A nanobody against a HicB-like antitoxin from Lactobacillales

The starting design is a 112-residue nanobody that sits across both a strand surface and a helical face of its target, a HicB-like antitoxin domain-containing protein from Lactobacillales. All structures here are computed, and every change in binding is a prediction rather than a measurement.

Target sequence: MVIYYAVFNFAEDGINVVFPDLDNAATFGENMHEALYMAKDLLAGWLINAEDEKEAFPVPSDHLSIPVAPEDLLIPIEIDLAFYRKKFNSKPIKKTLTIPSYLNDLGNEAKINFSATLTEALKEKLEV

Starting nanobody sequence: EVQLVESGGGLVQAGGSLRLSCVASGITLDNYYNAWYRQPPGNERDWVATIYDDRAGYADSVKGRFTVSRDNAKNTLYLQMNSLEPEDTATYYCWDFSNRIWGQGTLVTVSS

Computed backbone of the complex, before any changes:
Amino acid sequence: MVIYYAVFNFAEDGINVVFPDLDNAATFGENMHEALYMAKDLLAGWLINAEDEKEAFPVPSDHLSIPVAPEDLLIPIEIDLAFYRKKFNSKPIKKTLTIPSYLNDLGNEAKINFSATLTEALKEKLEV
Amino acid sequence: EVQLVESGGGLVQAGGSLRLSCVASGITLDNYYNAWYRQPPGNERDWVATIYDDRAGYADSVKGRFTVSRDNAKNTLYLQMNSLEPEDTATYYCWDFSNRIWGQGTLVTVSS
Repeated sequence: MVIYYAVFNFAEDGINVVFPDLDNAATFGENMHEALYMAKDLLAGWLINAEDEKEAFPVPSDHLSIPVAPEDLLIPIEIDLAFYRKKFNSKPIKKTLTIPSYLNDLGNEAKINFSATLTEALKEKLEV
Repeated sequence: EVQLVESGGGLVQAGGSLRLSCVASGITLDNYYNAWYRQPPGNERDWVATIYDDRAGYADSVKGRFTVSRDNAKNTLYLQMNSLEPEDTATYYCWDFSNRIWGQGTLVTVSS
């Protein structure tokens, strides 16, 4: 588990997220839930790349050393790097499932991608 | 070899426009993160814009004036800069998240 602080800047159209300790790497989300999700994703990707290239991790700043505007929030982002390695290296697998026939019929009529829909729903439910 | 090469910088008067390009070679740009940063003379590198899938986010200082876009067929990231101000003077860098690489930078100078 690792923790780095991110600065959350609230705009009319969403939230900008900047990591001062990651060379001002930045992401964004439409709301707090998405902004936190994207923050964890960016942090994990940065650190995994550093680890793979055998570079030292940036030293995390404490909250007192990061300047924050009055309207911004300083938020600690904690991640499990081992989990994100699995997530980034994950290959698609096949899984046989049962769903109600009326949903199958409606989904086929609407040309729904069942695999993508299931993946998105699982990510939402698992908050990953 | 994997690299990003920026172009399109130059001298422009305030109120003018420039379009920056960043061509990727040795890799194919995907729909994941690409970004533009800028480093004003004597200052730290600041975030400008990020594109992820078909969505884009912008620093407050450039919102409404700059537009980031990506053309996967040309393997190129763009930054359209309109209504340029002297404060936009900087070396502009592109960045690819998937490969964790930076371009060499292209200088933009906006005269008053």

Residues are numbered sequentially along each chain, not by an antibody convention. The nanobody's framework and CDR2 lie against the target strands around Asn16 and Asn24 to Phe28, with CDR2 also reaching helix residues Glu34 and Met38. CDR1 meets target Thr27, Met38 and Asp41, and CDR3 covers the helix from Leu42 to Asn49. Each round mutates the current lead, initially this design, and is compared with it.

Round 1. Binder Tyr32 goes to Ile and Arg100 to Glu. The CDR1 tyrosine hydrogen-bonds to target Asp41, and the CDR3 arginine rests against target Trp46 and Asn49. The pair is predicted to impair binding severely and is dropped. No reliable pose emerges. Ile cannot make the hydrogen bond, and Glu brings negative charge to an acidic target, so either could be responsible.

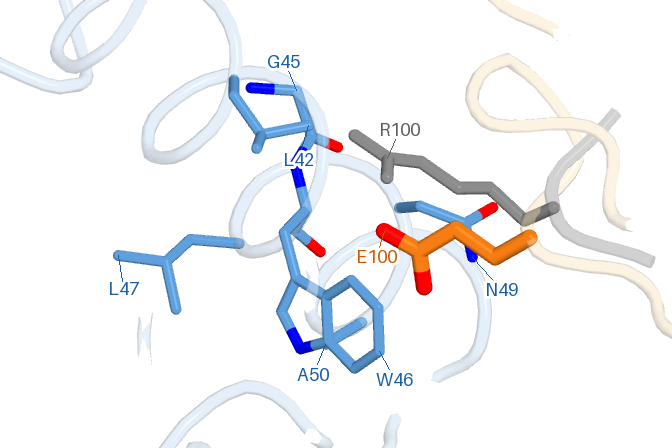
Arg100 to Glu overlaid on the earlier pose near target Trp46 and Asn49, with the old side chain gray, the new one orange and target residues blue. In every panel, a dashed line is a polar contact in that particular model; the text goes by what most predictions agree on, which may be fewer bonds.

Round 2. Binder Tyr32, the partner of target Asp41, becomes Leu, while Tyr52 in CDR2, which lies against target Met38, becomes Trp. This variant ranks far worse, and the lead stands. Its placement on the target is uncertain. The missing hydroxyl at 32 and the larger ring at 52 are both plausible causes.

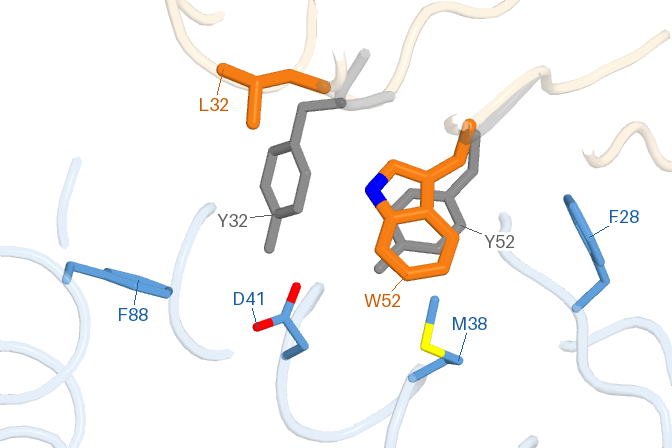
Tyr52 to Trp and Tyr32 to Leu, overlaid on the earlier pose beside target Phe28, Met38 and Asp41.

Round 3. The only mutation is binder Thr50 to Met, at a CDR2 position that packs against target Phe28. It is predicted to be strongly deleterious and is not kept. The complex has no dependable pose. Although Met generally suits an aromatic neighbor, it may be too long for the space against the strand, and it lacks threonine's hydroxyl.

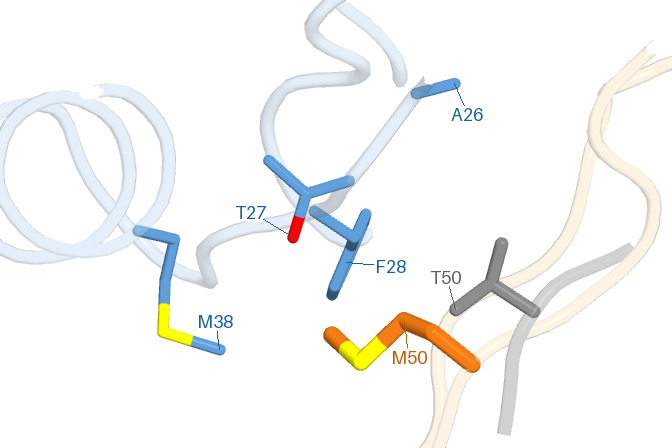
Thr50 to Met near target Ala26, Thr27 and Phe28.

Round 4. Binder Thr50 goes to Phe, putting a ring where the threonine meets target Phe28. Predicted binding falls sharply, so Thr stays. With no trustworthy pose, there is no evidence that the rings stack. Both hydrophobic replacements are larger than Thr, which suggests a tight site.

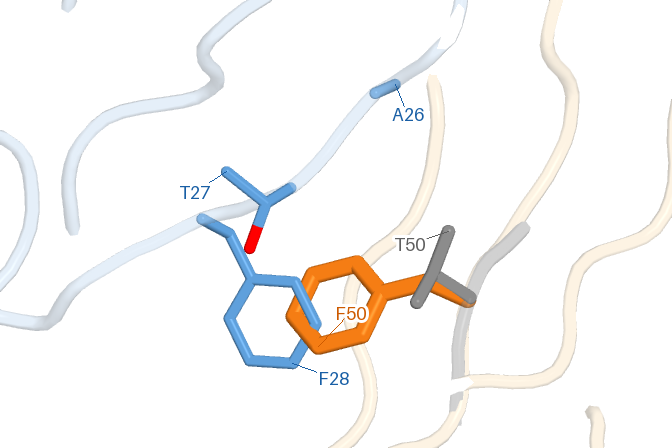
Thr50 to Phe, overlaid on the earlier pose next to target Ala26, Thr27 and Phe28.

Round 5. Binder Tyr33 goes to Gly. This CDR1 tyrosine hydrogen-bonds to target Thr27 and packs against Thr27 and Met38. The mutant ranks far worse and is set aside, having no well-defined position on the target. Removing the side chain probably leaves a gap between the target's strand and helix, and Gly may also loosen the loop.

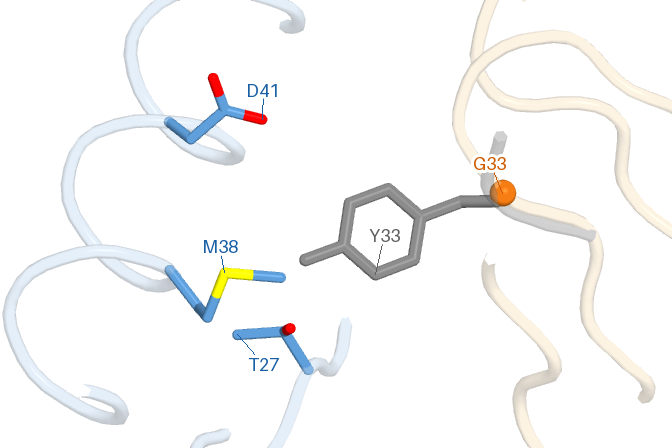
Tyr33 to Gly, overlaid on the earlier pose with target Thr27, Met38 and Asp41.

Round 6. Binder Tyr32 to His is combined with Arg55 to Tyr. The first position hydrogen-bonds to target Asp41, while the CDR2 arginine lies on target Phe28 and forms a salt bridge with Glu34. Together they are predicted to impair binding greatly, and neither is retained. The pose is unresolved. His has a shorter reach than Tyr, and a neutral residue at 55 cannot keep the salt bridge, but their effects cannot be separated.

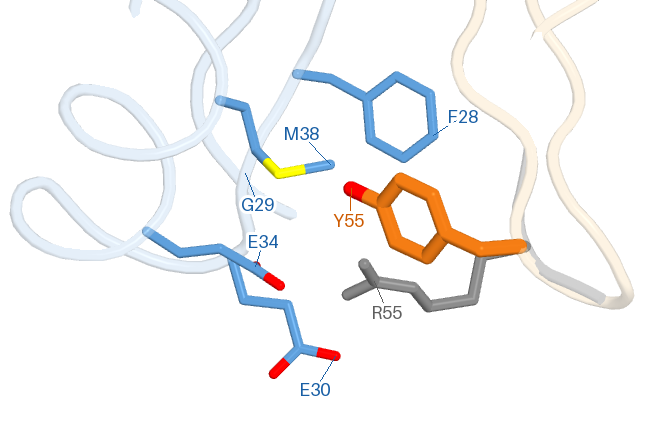
Arg55 to Tyr, overlaid on the earlier pose near target Phe28, Glu34 and Met38.

Round 7. Binder Tyr32 goes to Phe and Gly57 to Tyr. The tyrosine's partner is target Asp41, and the CDR2 glycine only grazes target Phe28. The result ranks far below the current lead and is discarded, with no credible pose. Phe keeps the ring but loses the hydroxyl, while Tyr57 adds considerable bulk. Every Tyr32 replacement so far has had a companion mutation, so the importance of its hydrogen bond remains unproven.

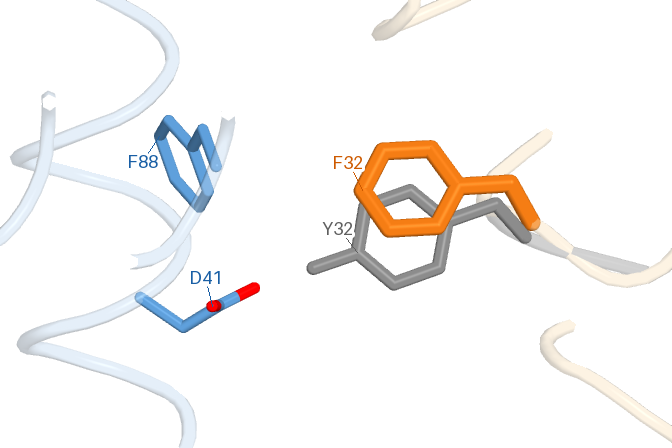
Tyr32 to Phe, overlaid on the earlier pose beside target Asp41 and Phe88.

Round 8. Binder Thr50, against target Phe28, becomes Asp, and Phe97, which sits in CDR3 against target Leu42 and Gly45, becomes Met. The combination is predicted to be highly deleterious, leaving the lead unchanged. The nanobody cannot be placed with confidence. Burying a carboxylate beside Phe28 could be costly, but this round alone cannot assign the loss.

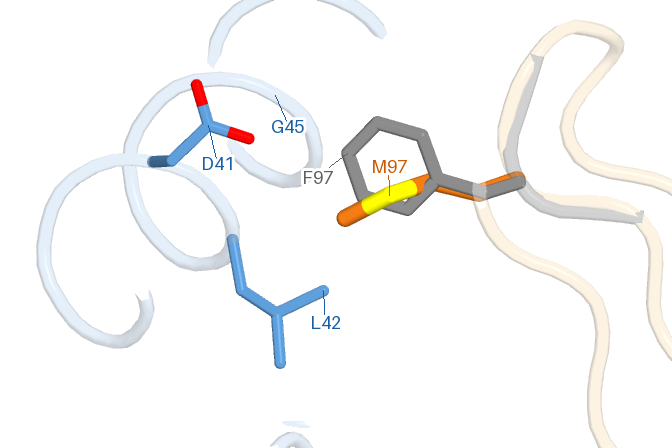
Phe97 to Met, overlaid on the earlier pose at target Asp41, Leu42 and Gly45.

Round 9. Binder Thr50 goes to Gln and Arg55 to Tyr. Both original residues touch target Phe28, and the arginine also pairs with Glu34. The variant ranks much worse and is not carried forward. No convincing pose is found. Gln may be too long for its site, and the salt bridge is necessarily lost, so either or both could matter.

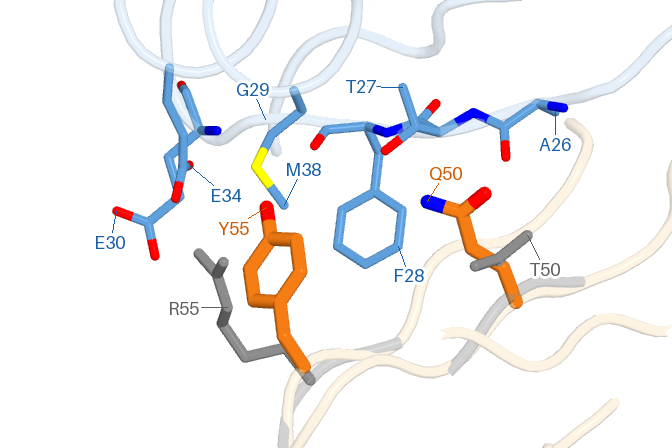
Arg55 to Tyr and Thr50 to Gln, overlaid on the earlier pose around target Ala26, Phe28 and Glu34.

Round 10. Binder Phe97 goes to Met alone, where the ring contacts target Leu42 and Gly45. This is predicted to improve binding, and the variant becomes the current lead. Met97 keeps those contacts and also reaches target Trp46, probably because a flexible chain follows the helix surface better than a rigid ring. The result points to Asp50 as the likely problem in round 8.

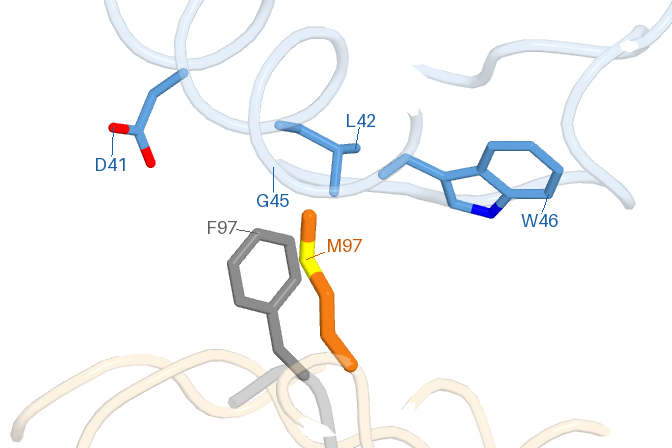
Phe97 to Met against target Leu42, Gly45 and Trp46.

Round 11. Binder Ala56 in CDR2, which just brushes target Phe28, goes to Ile. The mutation is predicted to be strongly deleterious, and Ala stays. Ile56 makes no more of Phe28 than Ala does, and the backbone hydrogen bond between binder Tyr58 and target Asn16 disappears. The branched side chain may shift CDR2, though the contacts do not fully explain so large a loss.

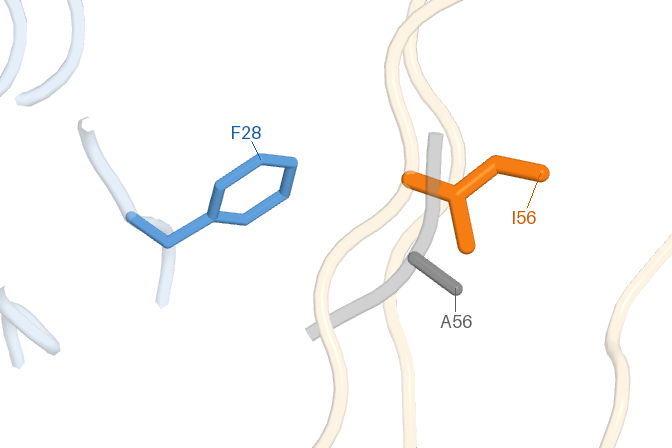
Ala56 to Ile beside target Phe28.

Round 12. Binder Tyr33 and Ser98 both become Leu. In the current lead, Tyr33 hydrogen-bonds to target Thr27 and packs against Thr27 and Leu42, while Ser98 in CDR3 has a backbone hydrogen bond to target Asn49. The double mutant ranks far worse and is dropped. Its pose is unreliable. Losing the tyrosine's ring and hydroxyl is a likely cause, consistent with round 5, but Leu98 may contribute.

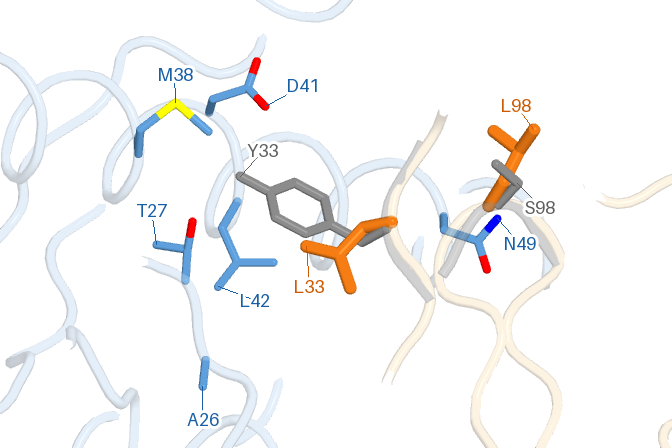
Tyr33 to Leu and Ser98 to Leu, overlaid on the earlier pose near target Thr27, Leu42 and Asn49.

Round 13. Binder Gly57, in only glancing contact with target Phe28, goes to Lys. A large loss of binding is predicted, so the lead is unchanged. The model gives no settled pose. Positive charge might suit nearby target Asp13, but this position may have little room for a side chain, or may need glycine's backbone freedom.

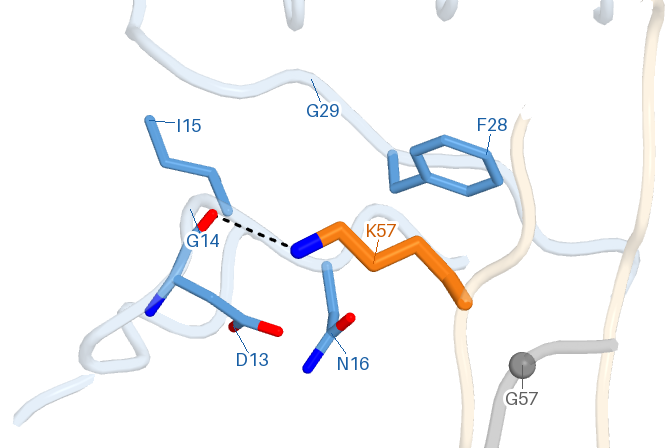
Gly57 to Lys near target Asp13, Asn16 and Phe28.

Round 14. Binder Tyr52 goes to Val and Asn99 to Arg. The tyrosine lies against target Met38, whereas the CDR3 asparagine has no consistent target contact. The pair ranks better, and both mutations enter the lead alongside Met97. Val52 packs against target Phe28 and Arg99 forms a salt bridge with target Glu53, although binder Arg45 loses its backbone hydrogen bond to target Asn24. A more compact CDR2 and the added charge pairing could each help, and neither is tested alone.

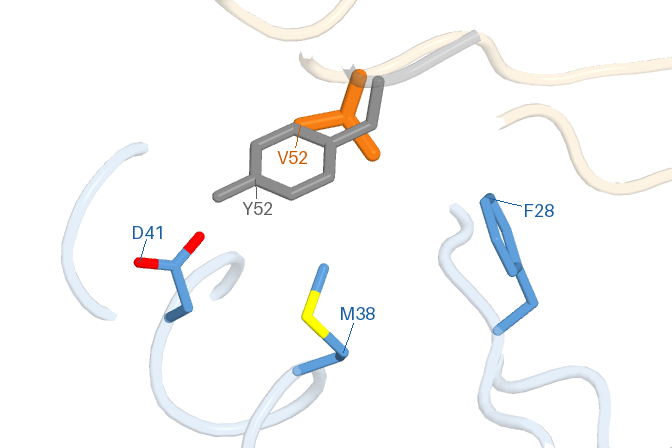
Tyr52 to Val with target Phe28, Met38 and Asp41.

Round 15. Binder Ser98, now only lightly touching target Asn49 and Glu53, goes to Val. The mutation is predicted to be beneficial and joins the current lead. Val98 packs against target Gly45 and Asn49, plausibly filling the shallow space that a glycine leaves on a helix. Binder Tyr33 gains packing against target Met38 and Asp41 and a hydrogen bond to the Met38 backbone. Binder Tyr37 gives up its packing against target Asn24, and Tyr58 its backbone hydrogen bond to Asn16, suggesting a shift toward the helix.

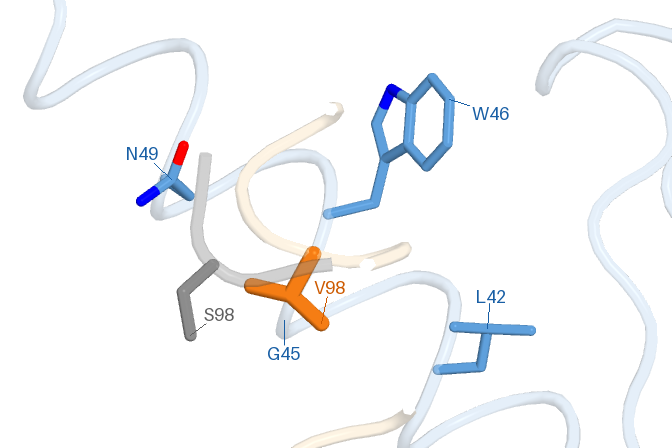
Ser98 to Val among target Leu42, Gly45, Trp46 and Asn49.

Round 16. Binder Gly57 goes to Ser, where the glycine scarcely meets target Phe28. The variant ranks worse, and Gly is retained. Ser57 hydrogen-bonds to target Asn16 and packs against Phe28, and binder Tyr33 gains contact with target Thr27. However, binder Tyr37 loses its hydrogen bond to the target's Ala26 backbone, Arg55 its packing against target Met38, and Lys63 its packing against target Asp13. Even a small side chain here seems to disturb the wider fit, though less than Lys does.

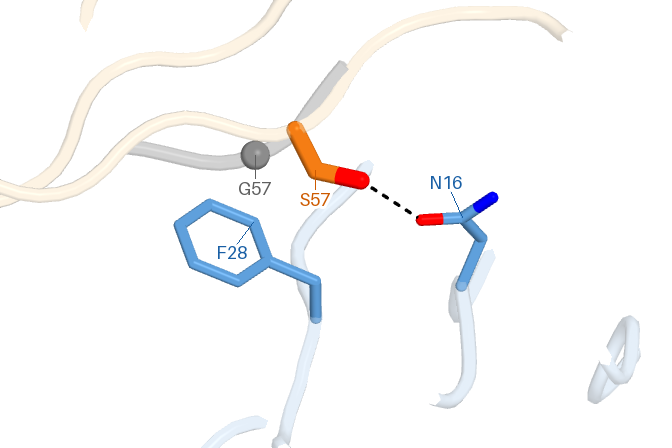
Gly57 to Ser beside target Asn16 and Phe28.

The best design is the lead from round 15, carrying Tyr52 to Val, Phe97 to Met, Ser98 to Val and Asn99 to Arg. It ranks far better than the start, and its interface is predicted with confidence.

Final nanobody sequence: EVQLVESGGGLVQAGGSLRLSCVASGITLDNYYNAWYRQPPGNERDWVATIVDDRAGYADSVKGRFTVSRDNAKNTLYLQMNSLEPEDTATYYCWDMVRRIWGQGTLVTVSS

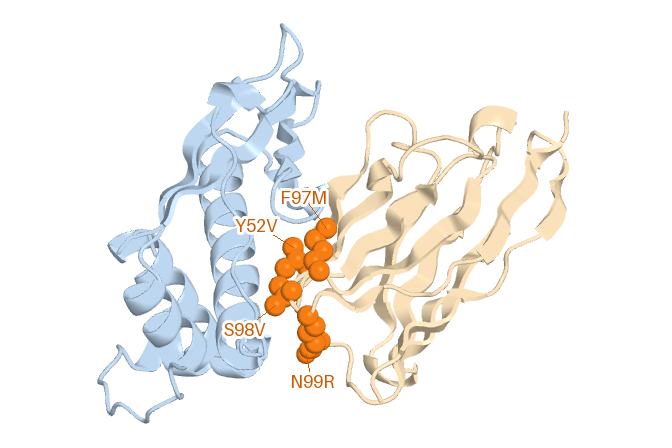
The whole final complex, with the target pale blue, the binder pale orange and side chains that differ from the start shown as orange spheres.

On the target's helical face, the predictions favor closely fitting nonpolar side chains in CDR3. These are a flexible Met97 reaching target Leu42, Ala25 and Ala26, a compact Val98 over Gly45 and Asn49, and Trp95 against Trp46. In CDR1 they favor keeping Tyr33, which ends up packed against target Met38, Asp41 and Leu42, with hydrogen bonds to Asp41 and the Met38 backbone.

Around target Phe28, the predictions favor small residues: binder Thr50, which also hydrogen-bonds to the target's Ala26 backbone, Ala56, Gly57 and, less certainly, Val52. Framework Tyr37 and Trp47 hold the neighboring strand surface, though neither is varied.

At the edges, the modelled interface pairs positive side chains with target acids: binder Arg55 with Glu34, Lys63 with Asp13, and Arg100 with Glu55. The Arg99 bridge to target Glu53 is not among the final contacts, so its value is less clear.

The predictions argue most clearly against adding bulk at binder positions 50, 56 and 57 or stripping the side chain from Tyr33. Replacing Tyr32, Arg55 or Arg100 also looks risky, but that evidence comes only from paired mutations.